Researcher: A lone tryptophan, with methionines nearby, marks the site on this copper-binding protein from Sphingomonadales. The binder is an antibody Fv, numbered sequentially along each chain.

The target is: MNGTMPMDGQMGEAMGQMANAHGTITAIDDVAGTITIDHGPVEAVSWPAMTMAFEADESERKKVKVGDEVTFGFRMSDAGNEITSIENK

The starting design is: VH: QVQLQQSGPDVVRPGVSVKISCKGSGYIDSLKYTHWVKQSHAKSLEWIGVIRRDIEKAKYNQKFKGKAAITVDKSSSTAYLELARLTSEDSAIYYCASSRGVGAMEYWGQGTSVTVSS VL: DIVLTQSPATLSVTPGDSVSLSCRASQTIVRALHWYQQKSHESPRLLIKYVKSLVSGIPSRFSGSGSGTDFTLSINSVETEDFGMYFCQQSVLTPLTFGAGTKLELK

The predicted pose of the binder on its target:
Amino acid sequence: MNGTMPMDGQMGEAMGQMANAHGTITAIDDVAGTITIDHGPVEAVSWPAMTMAFEADESERKKVKVGDEVTFGFRMSDAGNEITSIENK
Amino acid sequence: QVQLQQSGPDVVRPGVSVKISCKGSGYIDSLKYTHWVKQSHAKSLEWIGVIRRDIEKAKYNQKFKGKAAITVDKSSSTAYLELARLTSEDSAIYYCASSRGVGAMEYWGQGTSVTVSS
Amino acid sequence: DIVLTQSPATLSVTPGDSVSLSCRASQTIVRALHWYQQKSHESPRLLIKYVKSLVSGIPSRFSGSGSGTDFTLSINSVETEDFGMYFCQQSVLTPLTFGAGTKLELK
Repeated sequence: MNGTMPMDGQMGEAMGQMANAHGTITAIDDVAGTITIDHGPVEAVSWPAMTMAFEADESERKKVKVGDEVTFGFRMSDAGNEITSIENK
Repeated sequence: QVQLQQSGPDVVRPGVSVKISCKGSGYIDSLKYTHWVKQSHAKSLEWIGVIRRDIEKAKYNQKFKGKAAITVDKSSSTAYLELARLTSEDSAIYYCASSRGVGAMEYWGQGTSVTVSS
Repeated sequence: DIVLTQSPATLSVTPGDSVSLSCRASQTIVRALHWYQQKSHESPRLLIKYVKSLVSGIPSRFSGSGSGTDFTLSINSVETEDFGMYFCQQSVLTPLTFGAGTKLELK
């Protein structure tokens, strides 16, 4: 689940940490380019259950609607949290 | 170099509107967002909202709906903040800032002082 | 709205001192925490994004740490050019919100 991360302090962007999660879509925001998901705990990155926005490109935002239950993958990096895959359950 | 140049200070009477400009130069394609931020006399910073310049659509802090209008003129790379029905509570410095996502604000304008005097 | 609480409100230091500035979030913001510096009569300047990613051109004496709800900006060996206000800002949810700031000033 967790990818190998470079040591902090190196020049350039650290390689992102990948994780998978489940949740319910609570908002899709075409202005911000995000999907907001009410998700359960994400053990791989030690996140509690919470609601947060994930960056998602237009193709990913078009796959889902508010209220959908989804499984999704995301990358956590120094550039933010980006959806890498998303599917309806 | 990305630079944001704001319009000069305004001193206005209560009840009128003011429109502040923010002209960007040196934008790269990934810098899609222009934010507006209010800095009141107590030094606090409040996010007003953001416009995604390529689609010309804005998202607002609910606190500023009905007070603020954010627009852009793509041909001149200029964003605008219009503040309606001004009161003394609107006296502040207003900043524009640009970002790649709705996140960290990487480049800032010099600020525009608005003073509402009765 | 997510409230960010910065402490202390003011730090009075002598150049060469090392300091830590605290930012606490009212709910987890994971790593979506950014730091700005604002010198007198200037615009804010982004120092650090996503807790610890130092922006190009910012001196290496600045560093960030923390996760979840508790975050720290550290300045190793303060220089005279570092005096001013420091703000934290979250971007996990809109509206984006800022802390009230910590003033770093000469003792």

How do they meet?

Modeller: All structures and binding outcomes here come from computation, not measurement. The light chain rests on target Trp47, Met50 and Met52 and reaches the target loop around Asp78. The heavy chain covers another target stretch, Asp29 to Ala32. Each variant is compared with the parent, the best design so far.

Researcher: What does heavy-chain Gly101Arg do in CDR-H3?

Modeller: Predicted affinity increases, and this variant becomes the parent. Glycine has no lasting contact, whereas arginine lies against target Glu55 and hydrogen-bonds to the backbone of target Ala79. Its length probably lets it reach otherwise unused surface.

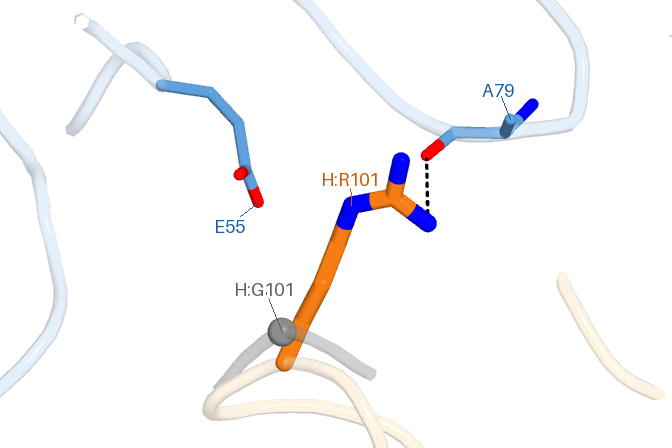
Heavy-chain Gly101Arg, with the old residue in gray, the new in orange, and target Glu55 and Ala79 in blue. Dashes in these pictures mark polar contacts in a single prediction; the text counts only contacts that most of the models share.

Researcher: And heavy-chain Lys57Val, in CDR-H2?

Modeller: It ranks worse. Valine settles against target Val31, which lysine only grazes, but light-chain Arg31 loses its salt bridge to target Asp78. The local contacts do not explain the decline, and that distant loss may not be its cause.

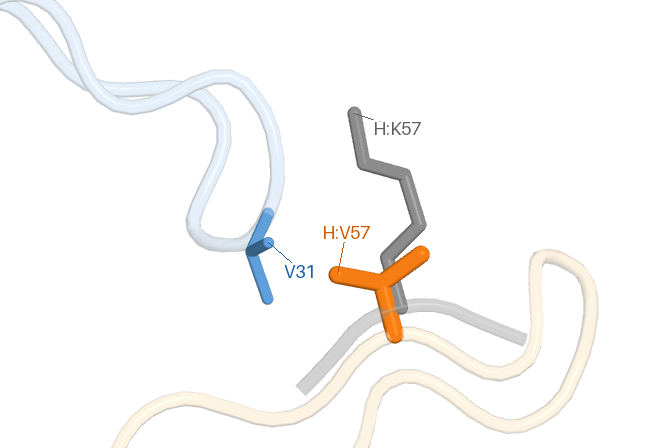
Heavy-chain Lys57Val beside target Val31.

Researcher: What about heavy-chain Lys57Glu with heavy-chain Ser30Gly in CDR-H1?

Modeller: The ranking is about the same, so the parent stays. Neither serine nor glycine engages the target, and glutamate skims target Val31 just as lysine does.

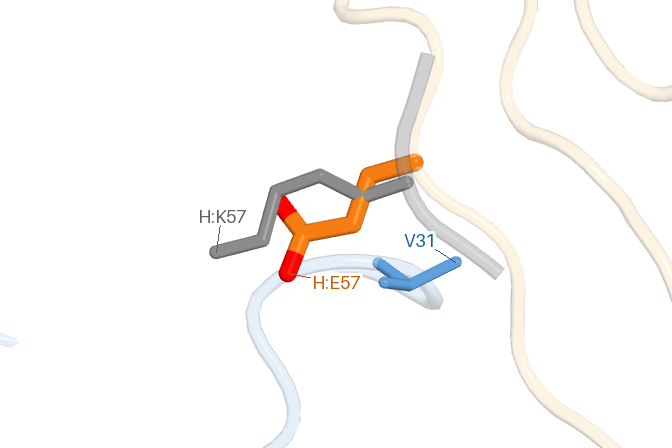
Heavy-chain Lys57Glu beside target Val31.

Researcher: How does heavy-chain Asp54Glu fare in CDR-H2?

Modeller: Predicted affinity is essentially unchanged. The replacement lengthens the side chain and keeps its charge, but neither acid finds a steady partner on the target.

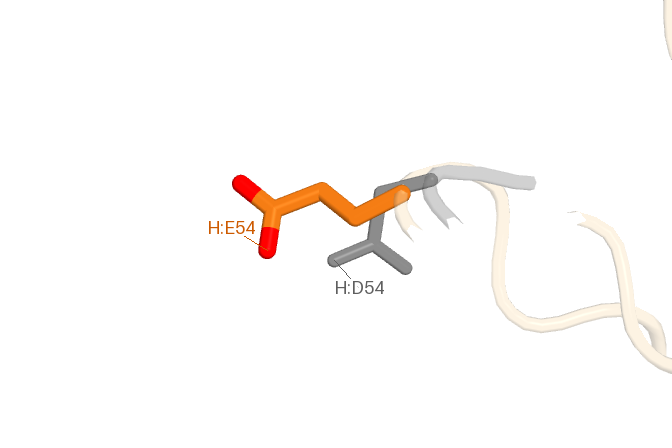
Heavy-chain Asp54Glu, with no target residue close enough to draw.

Researcher: Suppose heavy-chain Lys57Val comes with light-chain Tyr50Lys, in CDR-L2.

Modeller: That pair is computed to be unfavorable. Valine again meets target Val31. The tyrosine lies across target Asp78, Ala79 and Gly80, while the new lysine rests only on Asp78 and hydrogen-bonds to the backbone of Asp78 and Ala79. Since the valine ranks worse alone, the lysine cannot be assigned the blame.

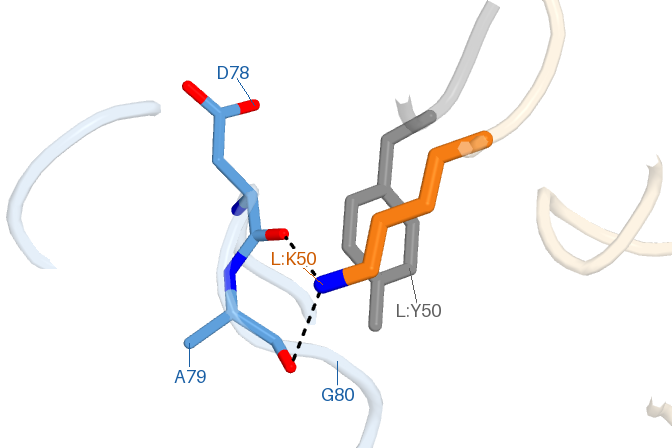
Light-chain Tyr50Lys with target Asp78, Ala79 and Gly80.

Researcher: And heavy-chain Asp29Glu, in CDR-H1, together with heavy-chain Asp54Glu?

Modeller: They rank about level with the parent. Both positions stay acidic, and neither holds a contact with the target before or after.

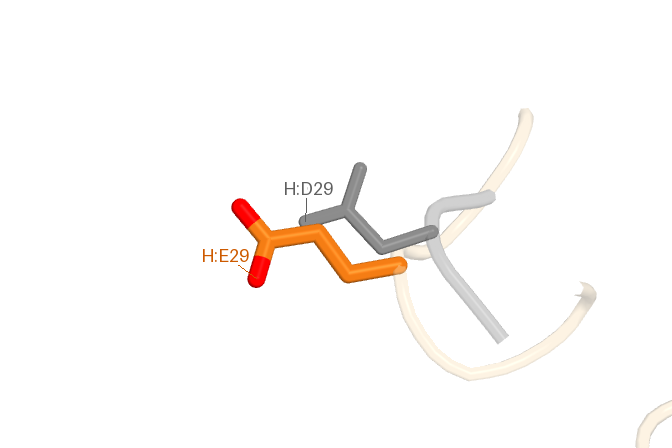
Heavy-chain Asp29Glu, with no target residue near enough to show.

Researcher: What happens with heavy-chain Lys59Ala, in CDR-H2?

Modeller: The variant is less likely to bind, by the model. Lysine lies against target Asp29 and Val31 and forms a salt bridge with the aspartate. Alanine keeps only the Val31 contact, which suggests that reach and positive charge matter here.

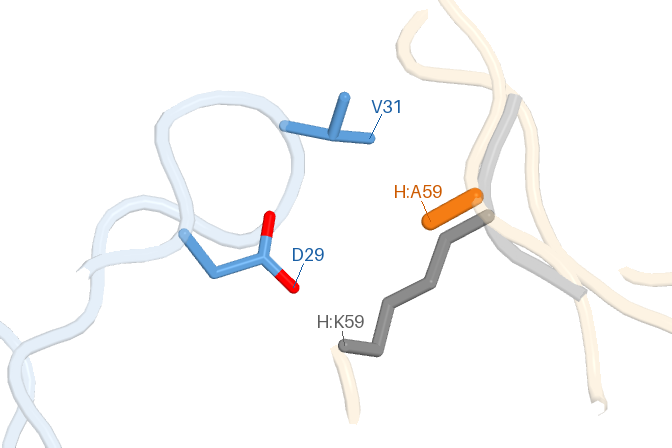
Heavy-chain Lys59Ala with target Asp29 and Val31.

Researcher: What about light-chain Tyr50Asn?

Modeller: Predicted affinity hardly moves, and tyrosine stays. Asparagine trades the ring's packing on target Asp78, Ala79 and Gly80 for a hydrogen bond to the Asp78 backbone. Light-chain Thr28 also leaves target Met50, and light-chain Arg31 loses its bridge to target Asp78. The new bond may compensate, and that bridge appears dispensable.

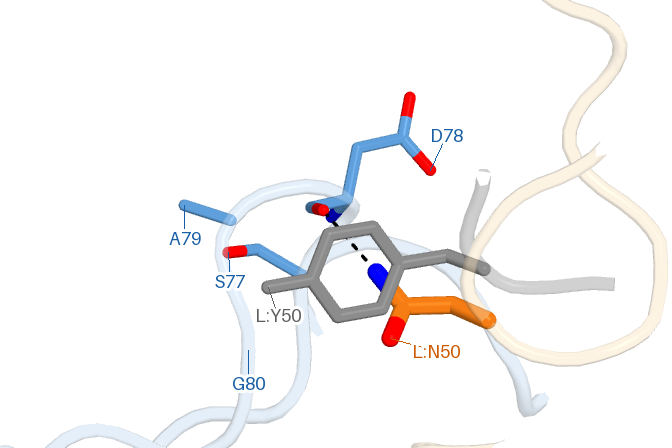
Light-chain Tyr50Asn beside target Ser77 through Gly80.

Researcher: How about light-chain Thr28Asp in CDR-L1 with light-chain Leu93Ile in CDR-L3?

Modeller: Predicted affinity decreases. Aspartate keeps threonine's contacts with target Pro48 and Met50, but puts a charge against these nonpolar residues. Isoleucine, branched closer to the backbone, gives up leucine's packing on target Met52 and merely brushes target Thr36. Either replacement could be responsible.

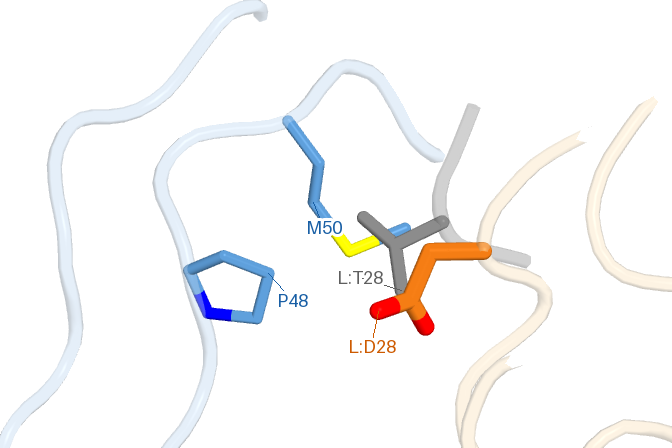
Light-chain Thr28Asp with target Pro48 and Met50.

Researcher: And light-chain Thr28Val with heavy-chain Ala58Val, in CDR-H2?

Modeller: This variant ranks worse. The light-chain valine retains target Pro48 but loses Met50, while heavy-chain position 58 only grazes target Val31 either way. Heavy-chain Arg52 also loses its hydrogen bond to the backbone of target Asp30. The effects of the two valines cannot be separated.

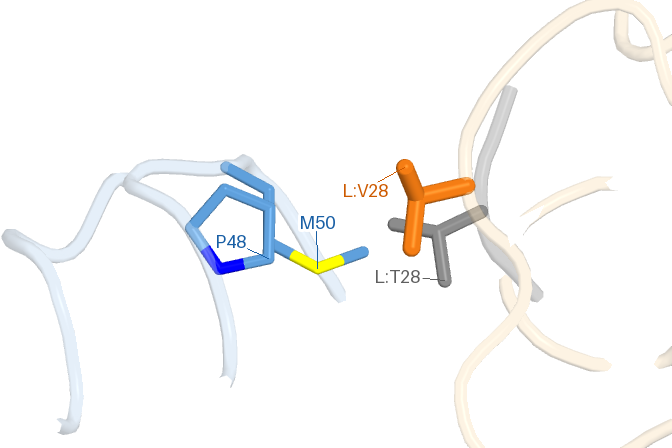
Light-chain Thr28Val with target Pro48 and Met50.

Researcher: What comes of heavy-chain Lys57Glu with light-chain Ala32Asn, in CDR-L1?

Modeller: Predicted affinity increases greatly, and both replacements enter the new parent. Glutamate still only skims target Val31, but asparagine hydrogen-bonds to target Asn81, where alanine has no steady contact. Light-chain Arg31 gives up its bridge to target Asp78, settles on target Trp47 and bonds to the backbone of target Gly80. Heavy-chain Arg101 gains a salt bridge with target Glu82, while light-chain Tyr50 leaves target Ala79. The small amide plausibly organizes this polar network, but no variant isolates it, so the gain belongs to the pair.

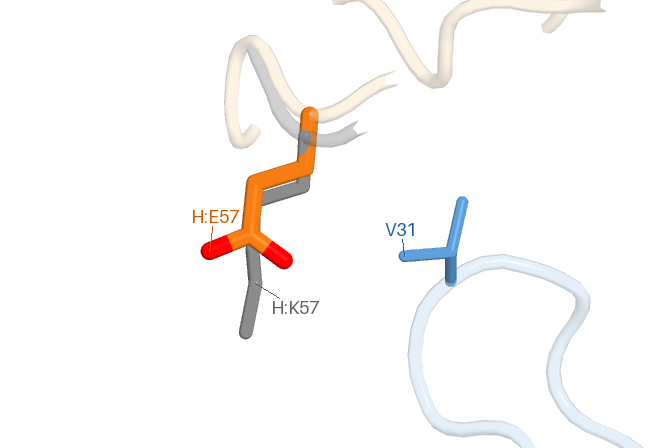
Heavy-chain Lys57Glu next to target Val31.

Researcher: What does heavy-chain Asp54Glu do on this parent?

Modeller: It again ranks about the same and is not kept. Both acids remain without a lasting target contact.

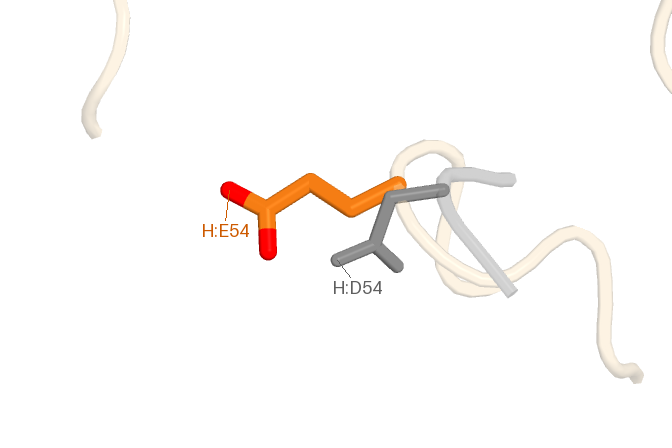
Heavy-chain Asp54Glu, with no target residue within drawing range.

Researcher: And heavy-chain Tyr33Asp, in CDR-H1, with heavy-chain Arg101Gln?

Modeller: By the model, this variant is far less likely to bind. Tyrosine covers target Val31 and Ala32 and hydrogen-bonds to their backbone, whereas aspartate scarcely reaches Val31. Glutamine preserves arginine's contacts with target Glu55 and Ala79 but, being neutral, loses the salt bridge to Glu82. Both losses may contribute, and new packing by heavy-chain Ile55 on target Asp30 and Val31 does not make up for them.

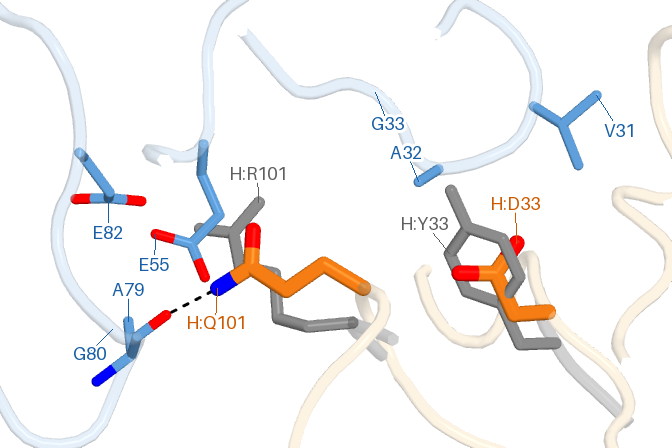
Heavy-chain Arg101Gln and Tyr33Asp with target residues including Val31, Ala32, Glu55, Ala79 and Glu82.

Researcher: What about heavy-chain Arg52Gly, in CDR-H2, with light-chain Asn32Ser?

Modeller: Predicted affinity decreases sharply. Glycine removes a positive charge near target Arg61, but also the bond to the target Asp30 backbone and most contact with Val31. Serine, shorter than asparagine, loses the hydrogen bond to target Asn81. Heavy-chain Arg101 switches its bridge from target Glu82 to Glu55, and light-chain Val30 and Arg31 leave target Met52 and Trp47, respectively. Added packing on target Val31 and Ala79 is not enough to compensate, and each replacement's share is unknown.

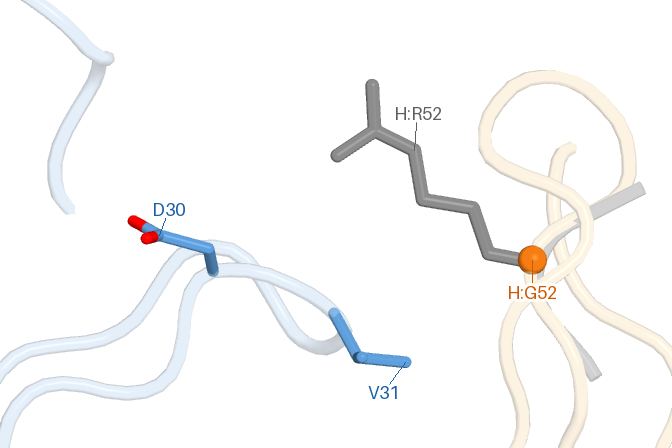
Heavy-chain Arg52Gly with target Asp30 and Val31.

Researcher: Suppose light-chain Tyr50Phe accompanies light-chain Val92Phe, in CDR-L3.

Modeller: The combination is computed to be unfavorable. Light-chain Phe50 keeps target Asp78 and Gly80 and adds Ala79. Light-chain Phe92 still meets target Met52 but lacks valine's backbone-to-backbone hydrogen bond with target Ala53. Heavy-chain Arg101 also loses its bonds to target Ala79 and Glu82, and light-chain Thr28 leaves target Met50. Extra bulk in CDR-L3 may shift the fit, though the missing tyrosine hydroxyl could matter too.

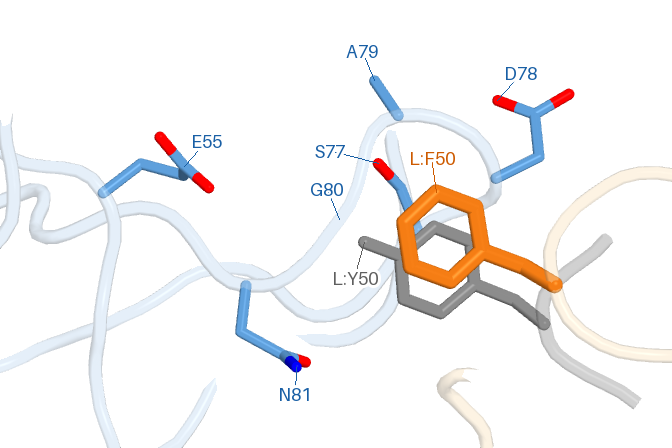
Light-chain Tyr50Phe with target Glu55 and Ser77 through Asn81.

Researcher: And light-chain Tyr50Ile alone?

Modeller: It ranks worse. Isoleucine keeps tyrosine's contact with target Asp78 but not Gly80. Heavy-chain Arg101 gains packing on target Ala79 yet loses its Glu82 bridge, and light-chain Arg31 leaves target Trp47. Asparagine is tolerated on the earlier parent, so perhaps this target loop accepts either a flat ring or a hydrogen-bond donor, and isoleucine is neither.

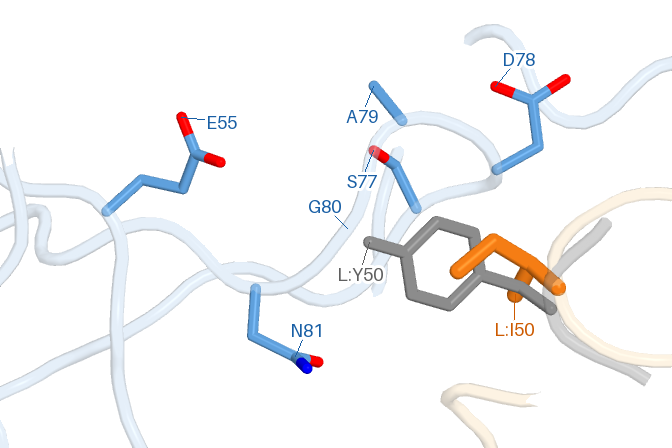
Light-chain Tyr50Ile with target Glu55 and Ser77 through Asn81.

Researcher: How does heavy-chain Tyr33Gly fare with heavy-chain Ile55Thr, in CDR-H2?

Modeller: It is computed to be strongly unfavorable. Glycine loses all of tyrosine's packing and hydrogen bonding at target Val31 and Ala32, and threonine loses isoleucine's faint touch on target Asp30 and Val31. Heavy-chain Arg101 also releases the target Ala79 backbone. Both variants lacking this tyrosine rank far worse, which suggests it matters, although neither changes it alone.

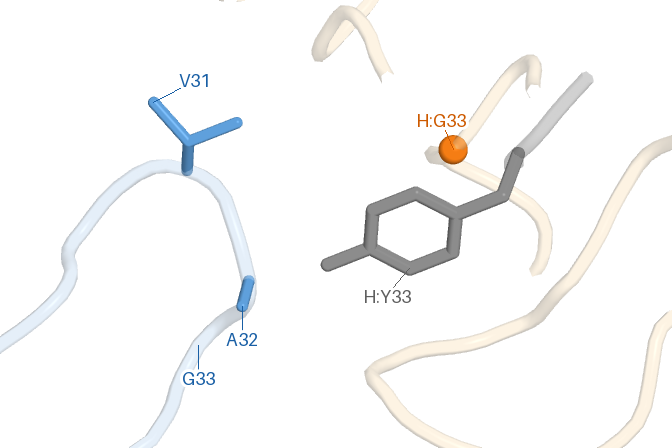
Heavy-chain Tyr33Gly with target Val31, Ala32 and Gly33.

Researcher: What does light-chain Val55Glu do in CDR-L2?

Modeller: Predicted affinity stays about level, so valine remains. Neither side chain engages the target, and the added charge has no evident partner there.

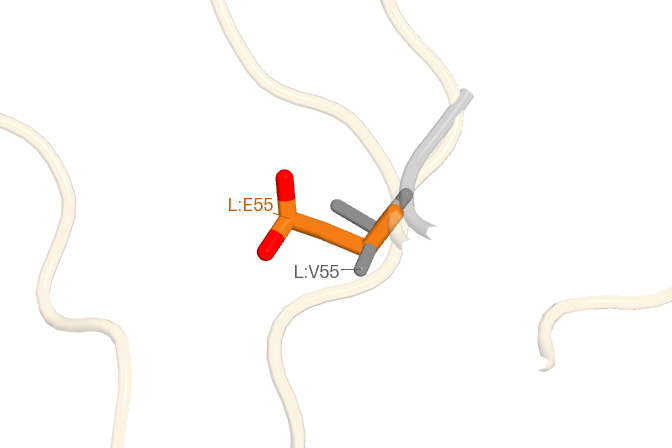
Light-chain Val55Glu, with no target residue close enough to appear.

Researcher: Which design is best overall?

Modeller: The one carrying heavy-chain Gly101Arg, heavy-chain Lys57Glu and light-chain Ala32Asn. It ranks far better than the start and has a confidently predicted interface, though whether it really binds is unknown.

Its sequence is: VH: QVQLQQSGPDVVRPGVSVKISCKGSGYIDSLKYTHWVKQSHAKSLEWIGVIRRDIEEAKYNQKFKGKAAITVDKSSSTAYLELARLTSEDSAIYYCASSRRVGAMEYWGQGTSVTVSS VL: DIVLTQSPATLSVTPGDSVSLSCRASQTIVRNLHWYQQKSHESPRLLIKYVKSLVSGIPSRFSGSGSGTDFTLSINSVETEDFGMYFCQQSVLTPLTFGAGTKLELK

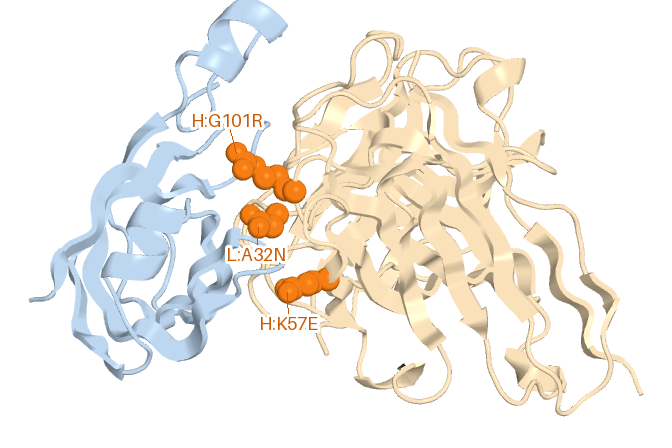
The whole final complex, with the target in pale blue, the binder in pale orange and the side chains that differ from the start as orange spheres.

Researcher: So what does this target want from a binder?

Modeller: Around target Ala79 to Glu82, the predictions favor polar side chains that reach both backbone and side chains. Heavy-chain Arg101 supplies length and positive charge, and light-chain Asn32 and Arg31 hydrogen-bond to target Asn81. Beside them, light-chain Tyr50 lays a ring over the loop.

At target Asp29 to Ala32, they favor a long cation at heavy-chain position 59 for the salt bridge. Paired replacements also point to keeping heavy-chain Tyr33 and Arg52, which combine packing with hydrogen bonds to the target backbone. Over target Trp47, Met50 and Met52, the preferred design uses modest, uncharged side chains: light-chain Thr28, Val30, Val92 and Leu93, with the Val92 backbone bonded to target Ala53.

The predictions disfavor valine at heavy-chain position 57, alanine at heavy-chain position 59 and isoleucine at light-chain position 50. Less certainly, they argue against added charge or bulk over the methionines. Exchanging one acid for another, or adding one, at positions that stay out of contact brings no predicted gain.